Side-chain choices for a nanobody against a DUF1499 protein

The target is a DUF1499 domain-containing protein from Alphaproteobacteria. The site is centred on one face of a helix, together with the loop and strand that follow it.

Target sequence: MTDFLDFQTLKRPPKPNTALIAPEGFTPLEAPDAAPPVLPFPPAETFARLISLIESRRDWKLVAADGATGRLRFIAVTKLLRFKDDIDVTILPVDGAPGHSTFAAYSRSRVGYSDLGTNRKRLDGLSAALSLP

Starting nanobody (VHH): EVQLLESGGGLVQPGGSLRLSCAASGFTISDQSTYWVRQAPGKGPEWVSTISKSKSSSYYADSVKGRFTISRDNSKNTLYLQMNSLRAEDTAVYYCAKYPPTDAPFFFVYRGQGTLVTVSS

Structure prediction before any mutation:
Amino acid sequence: MTDFLDFQTLKRPPKPNTALIAPEGFTPLEAPDAAPPVLPFPPAETFARLISLIESRRDWKLVAADGATGRLRFIAVTKLLRFKDDIDVTILPVDGAPGHSTFAAYSRSRVGYSDLGTNRKRLDGLSAALSLP
Amino acid sequence: EVQLLESGGGLVQPGGSLRLSCAASGFTISDQSTYWVRQAPGKGPEWVSTISKSKSSSYYADSVKGRFTISRDNSKNTLYLQMNSLRAEDTAVYYCAKYPPTDAPFFFVYRGQGTLVTVSS
């Protein structure tokens, strides 16, 4: 059994090396850095698109995925020092809009104090890629 | 040059079955996620199913889940879609597709000519 991140109990370290995108109320203990977009695809399609995006990149490695719950985790390896960042994503339905979806995502560095904005840039890029038709 | 060639479409009665094939050349089918998309006349494209390069990972649209099975044969570099319990609403041109390498938009940029499936009494 793979333990995915529980966004309901998430607490972030007091370091500038994490990024959080989540719908209002989905992370009750932490304020998200941004709200996610509403995506023009059903949750299952968005999940499959995200898998394909992760698998298309040499610097990202899918660790675990559960399509039934819409949850996954992947690792991103930084270029220079090969630091590893962990990214958890949950794909979510949109109430009353079965052809649409949204998500929560948490990206965080394993080491160091500051990520120099790397985790936020990653989540912004992921949000943009998933929004493309 | 990347090429994808769909085959196996035809006319079938409701409740029937068909197996679609997608012969790939110019890339190794097990190295990337590949998928099926369909387009009914006068409608936009509808994602059907994806098989990831990760082992045993297959994903389906709710409309086909339990009836369709995506698979691949790496020795033949071929993607398949087994379609069972076909319904009139499955009538469409079916395309196999892959995403381009990193940095490209999420569309079925590489796809074949399609194969027509008609489900009618």

Nanobody residues are numbered sequentially along the chain. All structures here are modelled, and every verdict on binding is computed from them rather than measured.

At the start, the binder's W47 and Y59 cover the target helix between A44 and I51, while its S33, K53 and Y99 meet target S52 and E55. Each design is compared with the reference, meaning the best design so far.

1. Binder S33, in CDR1, rests against target S52 and hydrogen-bonds to it. Does S33A make the nanobody bind better? Prediction: yes, binding goes up greatly. Alanine gives up that hydrogen bond but touches target S52 and E55, and its backbone bonds to E55. Binder Q32 also reaches target E55, and binder Y99 reaches target L53. Removing the hydroxyl probably lets the loop settle more snugly against the helix. This design becomes the reference.

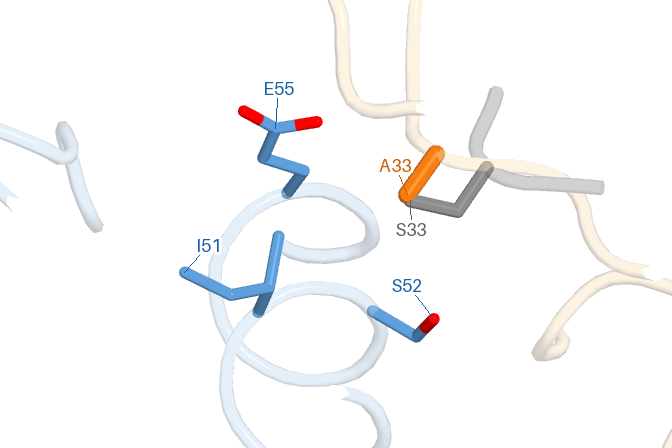
S33A beside target I51, S52 and E55, with the old side chain gray, the new one orange and target residues blue. Here and below, any dashes link polar atoms that lie close in one sampled model; a bond that most other predictions lack is treated as absent in the text.

2. Binder K55, in CDR2, has no consistent target contact, and P101, in CDR3, only grazes target S56. What is the outcome of K55L with P101D? Prediction: improved binding. Leucine finds no steady partner either, and aspartate grazes the same serine, so the contacts neither explain the gain nor assign it to one mutation. Both join S33A in the reference.

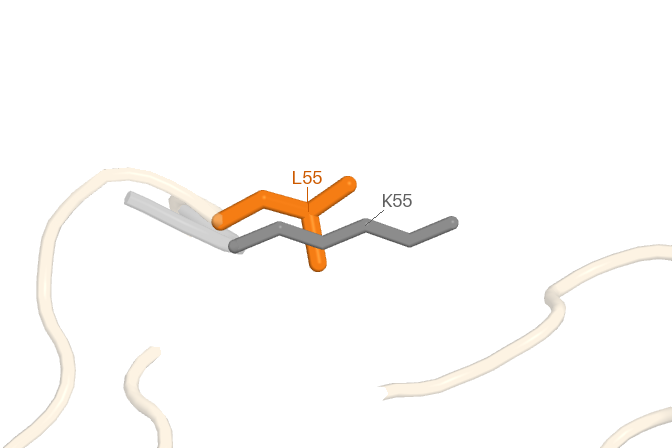
K55L, with no target residue near enough to be drawn.

3. Binder T102, in CDR3, brushes target S56 and R57. Does T102V hurt or help? Prediction: neither. Valine has much the same shape and makes the same faint contacts, which suggests that the threonine hydroxyl contributes little. The reference keeps threonine.

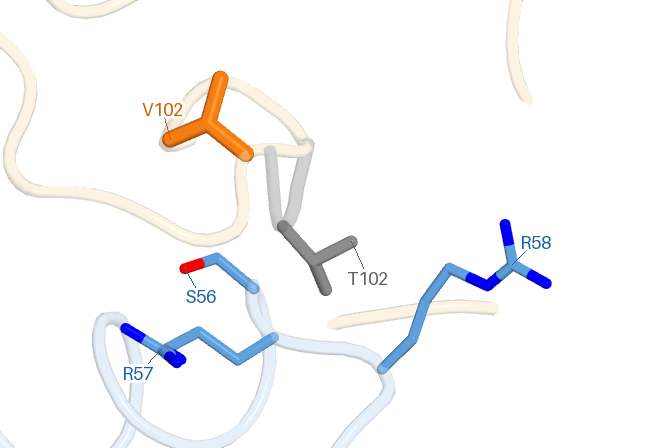
T102V with target S56, R57 and R58.

4. Binder A33 sits against target S52 and E55, and Y99, in CDR3, against target S52 and L53. What happens if we go with A33M and Y99N? Prediction: binding gets much weaker. Methionine touches target I51 and S52, asparagine hydrogen-bonds to that serine, and the nanobody shifts on the site. Crowding at 33 or the missing ring at 99 could be responsible, but this design cannot separate them. Neither is kept.

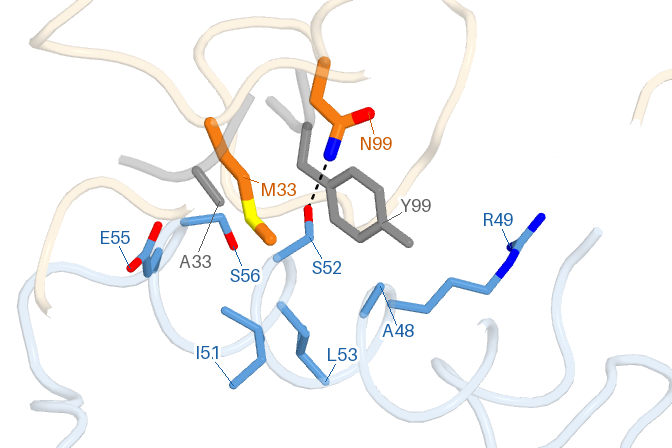
A33M and Y99N with target A48, R49, I51, S52, L53, E55 and S56.

5. Binder Y99 lies on target S52 and L53, while T102 skims target S56 and R57. What is the effect of Y99P with T102G? Prediction: strongly unfavourable, as binding suffers. Both new residues make only glancing contact, and binder Q32 and A33 lose their hold on target E55. Proline restricts a backbone and glycine loosens it, so CDR3 may change shape as well as lose contact surface. The reference stands.

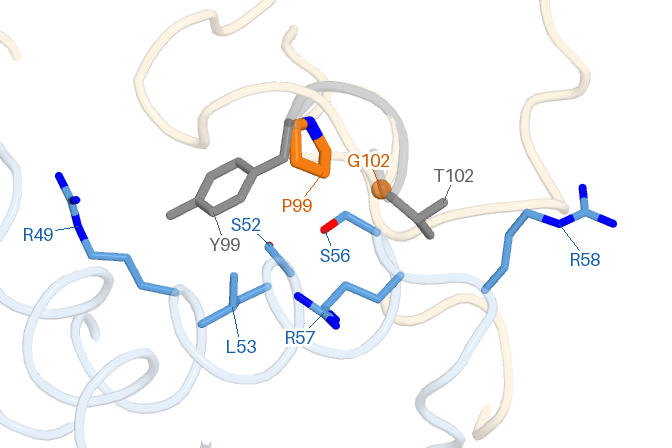
Y99P and T102G with target R49, S52, L53, S56, R57 and R58.

6. Were the binder to carry Y99S alone, replacing the ring that meets target S52 and L53, how would it fare? Prediction: likely worse than the reference. Serine hardly reaches target S52 and S56, binder Q32 leaves target E55, and binder F107 trades target L132 for R49. A hydroxyl on a short side chain apparently cannot replace tyrosine's broad surface, so Y99 stays.

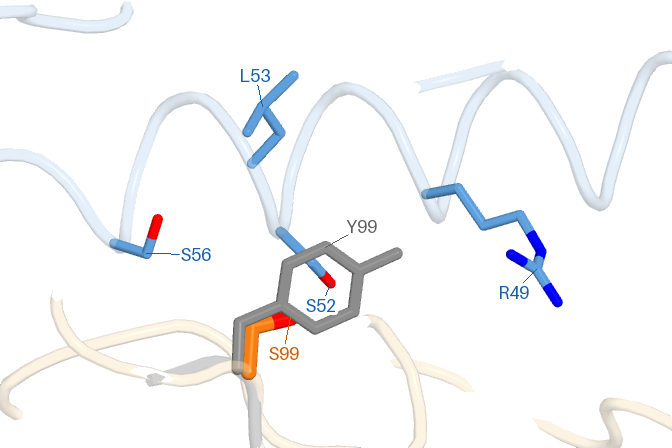
Y99S with target R49, S52, L53 and S56.

7. Binder D31, in CDR1, is in marginal contact with target E55. Does D31G strengthen binding? Prediction: no, binding stays about the same. Glycine is equally peripheral. Removing one of two neighbouring negative charges can relieve repulsion, but these are probably too distant or too exposed to water for it to matter. The mutation is not carried forward.

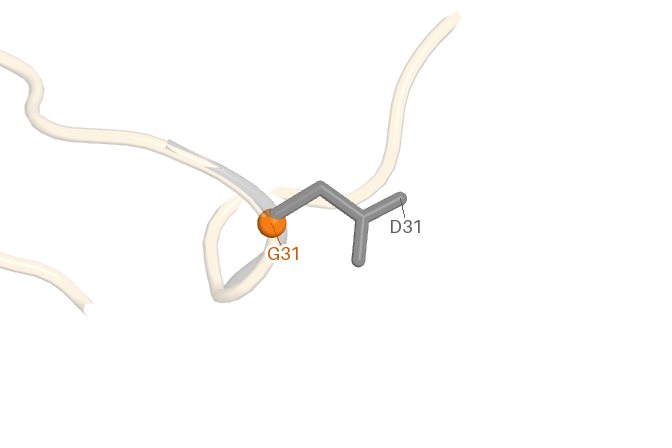
D31G, with no target residue close enough to appear.

8. Binder D103, in CDR3, forms a salt bridge with target R58. What outcome follows from D103I? Prediction: severely impaired binding. Isoleucine lodges against target R57, W60 and G125, the nanobody moves, and binder A33 loses its backbone bond to target E55. The new nonpolar contacts seem a poor exchange for a charge pair that helps position the loop. D103 is retained.

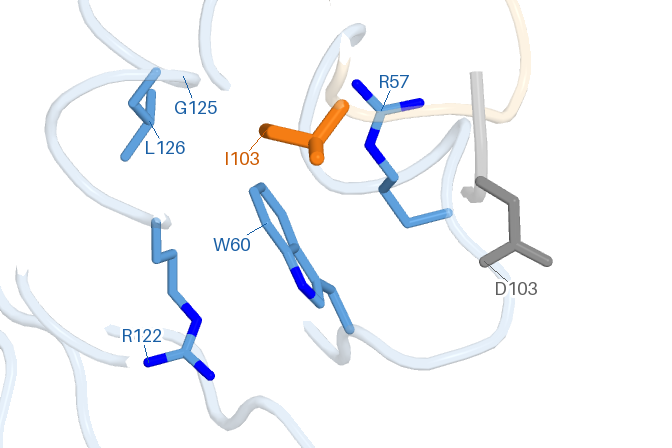
D103I, with the old binder laid onto the new pose, beside target R57, W60, R122, G125 and L126.

9. Consider again binder Y99, resting on target S52 and L53. Does Y99P by itself hurt or help? Prediction: it hurts a great deal. Proline only grazes target S52. Binder Q32 and A33 come away from target E55, although binder K53 gains a bond to that residue's backbone. Proline is thus enough for a large predicted loss without T102G. It fares worse than serine, perhaps because it constrains the backbone besides removing the aromatic ring. The reference is unchanged.

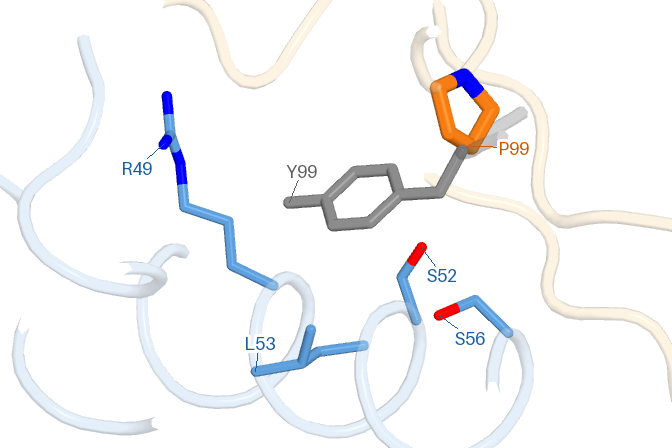
Y99P with target R49, S52, L53 and S56.

10. Binder T50, in CDR2, lightly touches target A48 and S52. What happens to binding with T50H? Prediction: it gets far weaker. Histidine presses on both residues and hydrogen-bonds to the backbone of target A48. However, binder W47 loses target A44, and binder Q32 and A33 lose interactions with target E55. The larger ring plausibly acts as a wedge, making its own contacts at its neighbours' expense. T50 stays.

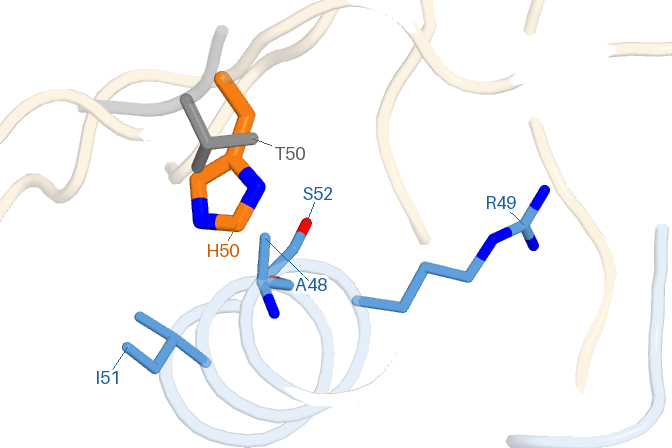
T50H with target A48, R49, I51 and S52.

11. The binder's own S52, in CDR2, lies just within reach of target I51 and E55. What effect does S52K have? Prediction: a very unfavourable one. The model gives no reliable placement for the nanobody, so there are no new contacts to interpret. Lysine might pair with a glutamate in principle, but there may be too little room for it here. The reference keeps serine.

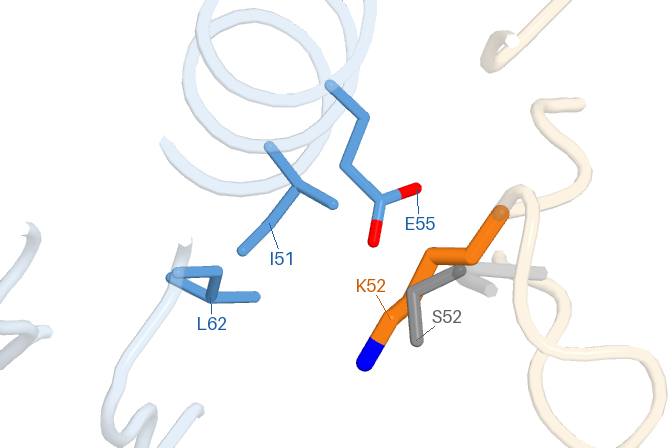
Binder S52K with target I51, E55 and L62.

12. Binder Y35, in CDR1, brushes target S52, and Y99 covers target S52 and L53. Were the binder to carry Y35E and Y99F, how would it fare? Prediction: likely far worse than the reference. Glutamate still brushes the serine, and phenylalanine keeps both contacts and adds target S56, so the contacts do not explain the drop. A partly buried charge at 35 or the lost hydroxyl at 99 could matter, but neither is isolated. Both are set aside.

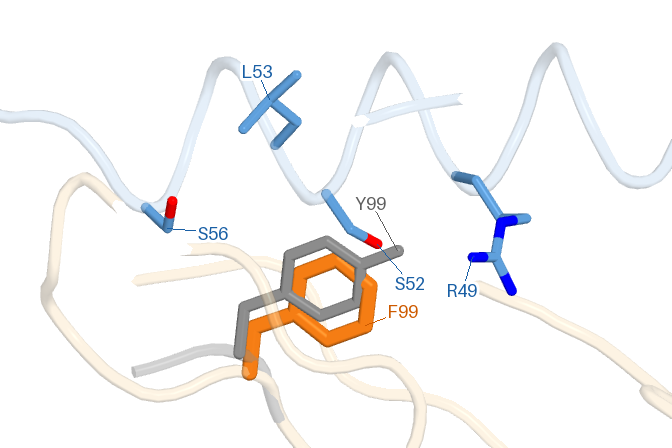
Y99F with target R49, S52, L53 and S56.

13. Binder A33 fits against target S52 and E55, with its backbone bonded to the latter. Does A33Y improve binding? Prediction: no, the nanobody binds much worse. No trustworthy bound arrangement emerges. A space that suits a methyl group probably cannot take an aromatic ring, and alanine remains.

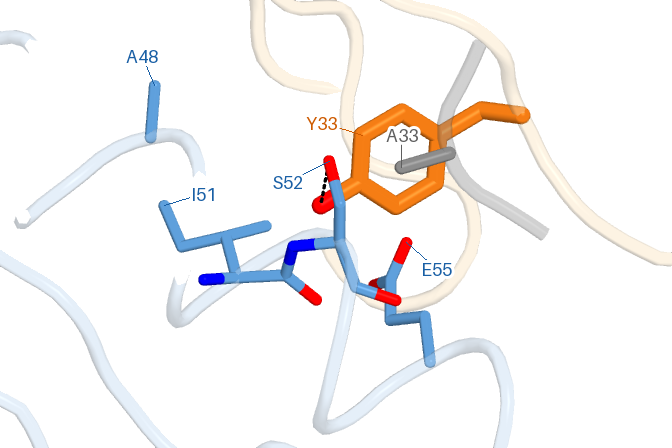
A33Y with target A48, I51, S52 and E55.

14. Binder A33 contacts target S52 and E55, while P100, in CDR3, skims target S56. What is the outcome of A33S with P100T? Prediction: greatly impaired binding. Serine again hydrogen-bonds to target S52 and lets go of E55, threonine stays marginal, and binder F107 changes partners. Since this reverses the mutation in design 1, serine is the likely cause, though P100T may contribute. Neither is adopted.

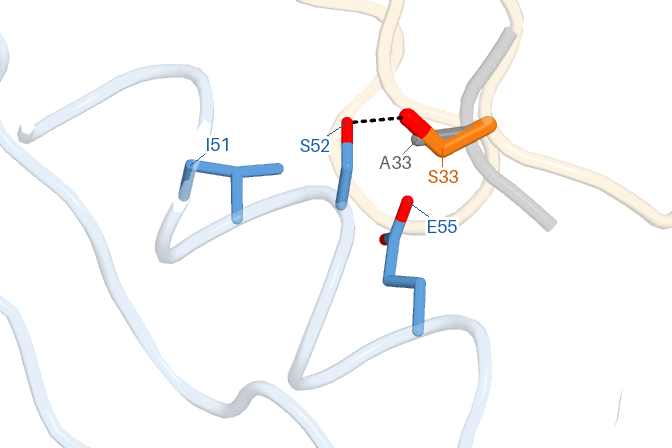
A33S with target I51, S52 and E55.

15. Binder Q32, in CDR1, and K53, in CDR2, both lean on target E55, and K53 also makes a backbone hydrogen bond to it. Do Q32H and K53Y together hurt or help? Prediction: neither. Tyrosine preserves lysine's contacts, histidine has no steady partner, and binder A33 loses its backbone bond. Those losses seem tolerable here, unless the two mutations offset each other. The reference stands.

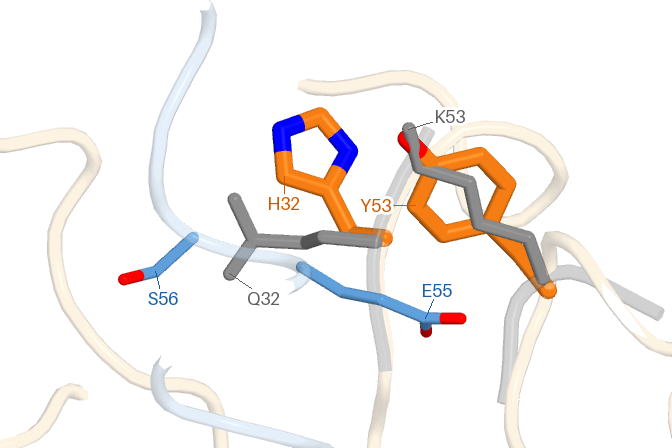
Q32H and K53Y with target E55 and S56.

16. Binder K53 meets target E55 through both packing and a backbone bond. What happens if we go with K53F? Prediction: binding gets weaker. Phenylalanine keeps both interactions, but the glutamate loses its contact with binder Q32 and its bond to binder A33. The ring may disturb CDR1, yet design 15 has similar losses at no predicted cost, so the contacts do not fully explain this. The mutation is dropped.

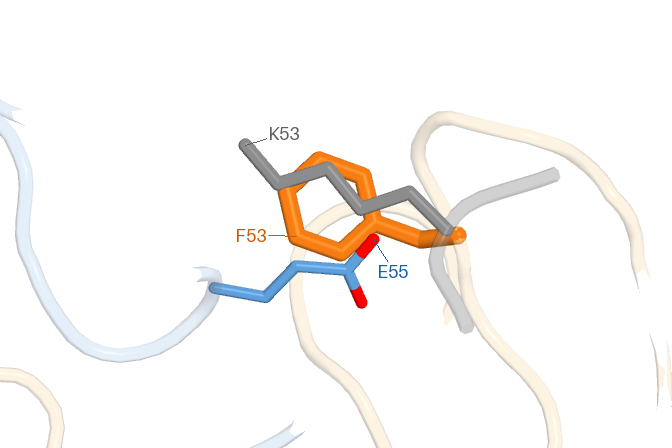
K53F beside target E55.

17. Binder P100 makes only slight contact with target S56. What is the effect of P100A? Prediction: neutral, with binding essentially unaltered. Alanine touches that serine just as lightly, and binder F107 picks up target A129. The loop apparently does not need proline's rigidity here, but the reference keeps P100.

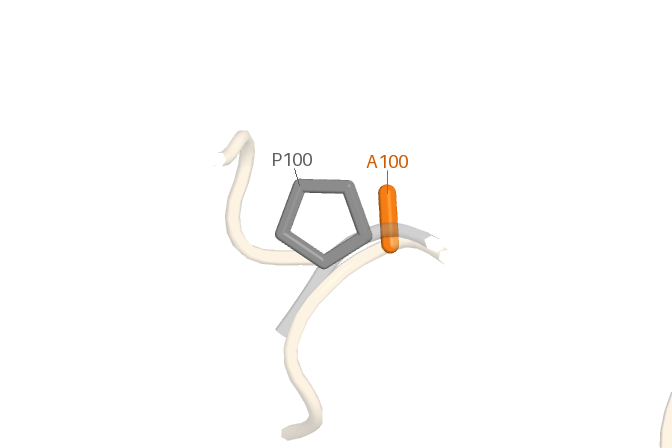
P100A, with no target residue within drawing distance.

18. Binder K53 lies against target E55 and bonds to it through the backbone. Were the binder to carry K53G, how would it fare? Prediction: likely better than the reference. Glycine keeps the backbone bond, while neither it nor binder Q32 now rests on the glutamate. Binder A33 gains target I51, binder T50 gains target A48, and binder Y59 gains target G67. Shedding the side chain probably permits a closer approach. This design becomes the reference.

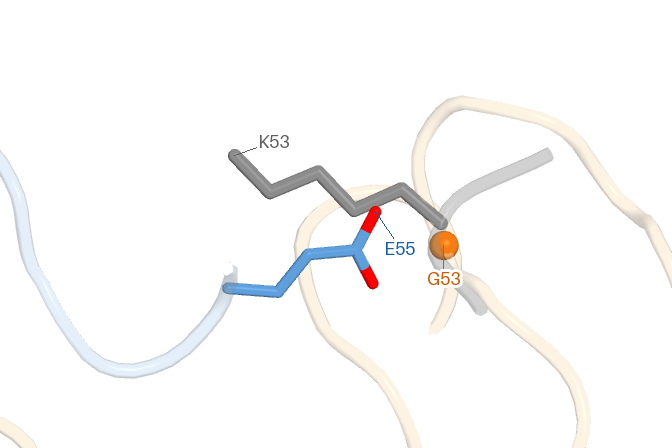
K53G beside target E55.

The best design overall is design 18, which carries S33A, K53G, K55L and P101D. It is predicted to bind far better than the start, and its interface is modelled with confidence.

Final sequence: EVQLLESGGGLVQPGGSLRLSCAASGFTISDQATYWVRQAPGKGPEWVSTISGSLSSSYYADSVKGRFTISRDNSKNTLYLQMNSLRAEDTAVYYCAKYPDTDAPFFFVYRGQGTLVTVSS

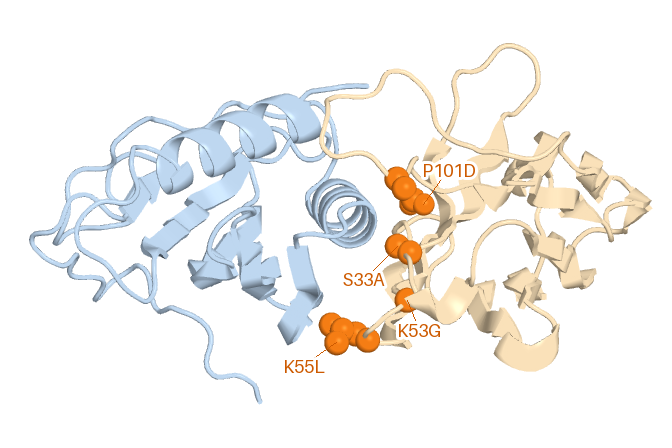
The whole final complex, with the target pale blue, the binder pale orange and the side chains that differ from the start as orange spheres.

What, then, does this target want from a binder? The predictions favour small residues where CDR1 and CDR2 meet the helix. Alanine at 33 fits against target I51, S52 and E55, and glycine is preferred at 53. Together with binder S54, both hold target E55 through backbone hydrogen bonds.

Around these small residues, the favoured design places broad aromatic surfaces: binder W47 on target A44, E45 and A48, binder Y59 on target F47 and G67, and binder Y99 on target S52, L53 and S56. Of these, only Y99 is varied, and every design replacing it is predicted to bind worse. Binder L55 ends up against target L62, A64 and A65, a nonpolar patch that suits leucine, although its contribution is never separated from that of P101D. At 103 the predictions favour aspartate, which pairs with target R58 earlier and R57 in the final model, despite the like charge of target D59 nearby.

The predictions argue against bulky side chains at binder positions 33, 50 and 52, serine at 33, proline or serine at 99, and a hydrophobic replacement for D103. The lightly engaged positions 31, 100 and 102 each tolerate a substitution without predicted gain. A new hydrogen bond or contact is not enough on this surface, where the models favour side chains that also leave their neighbours seated on the helix.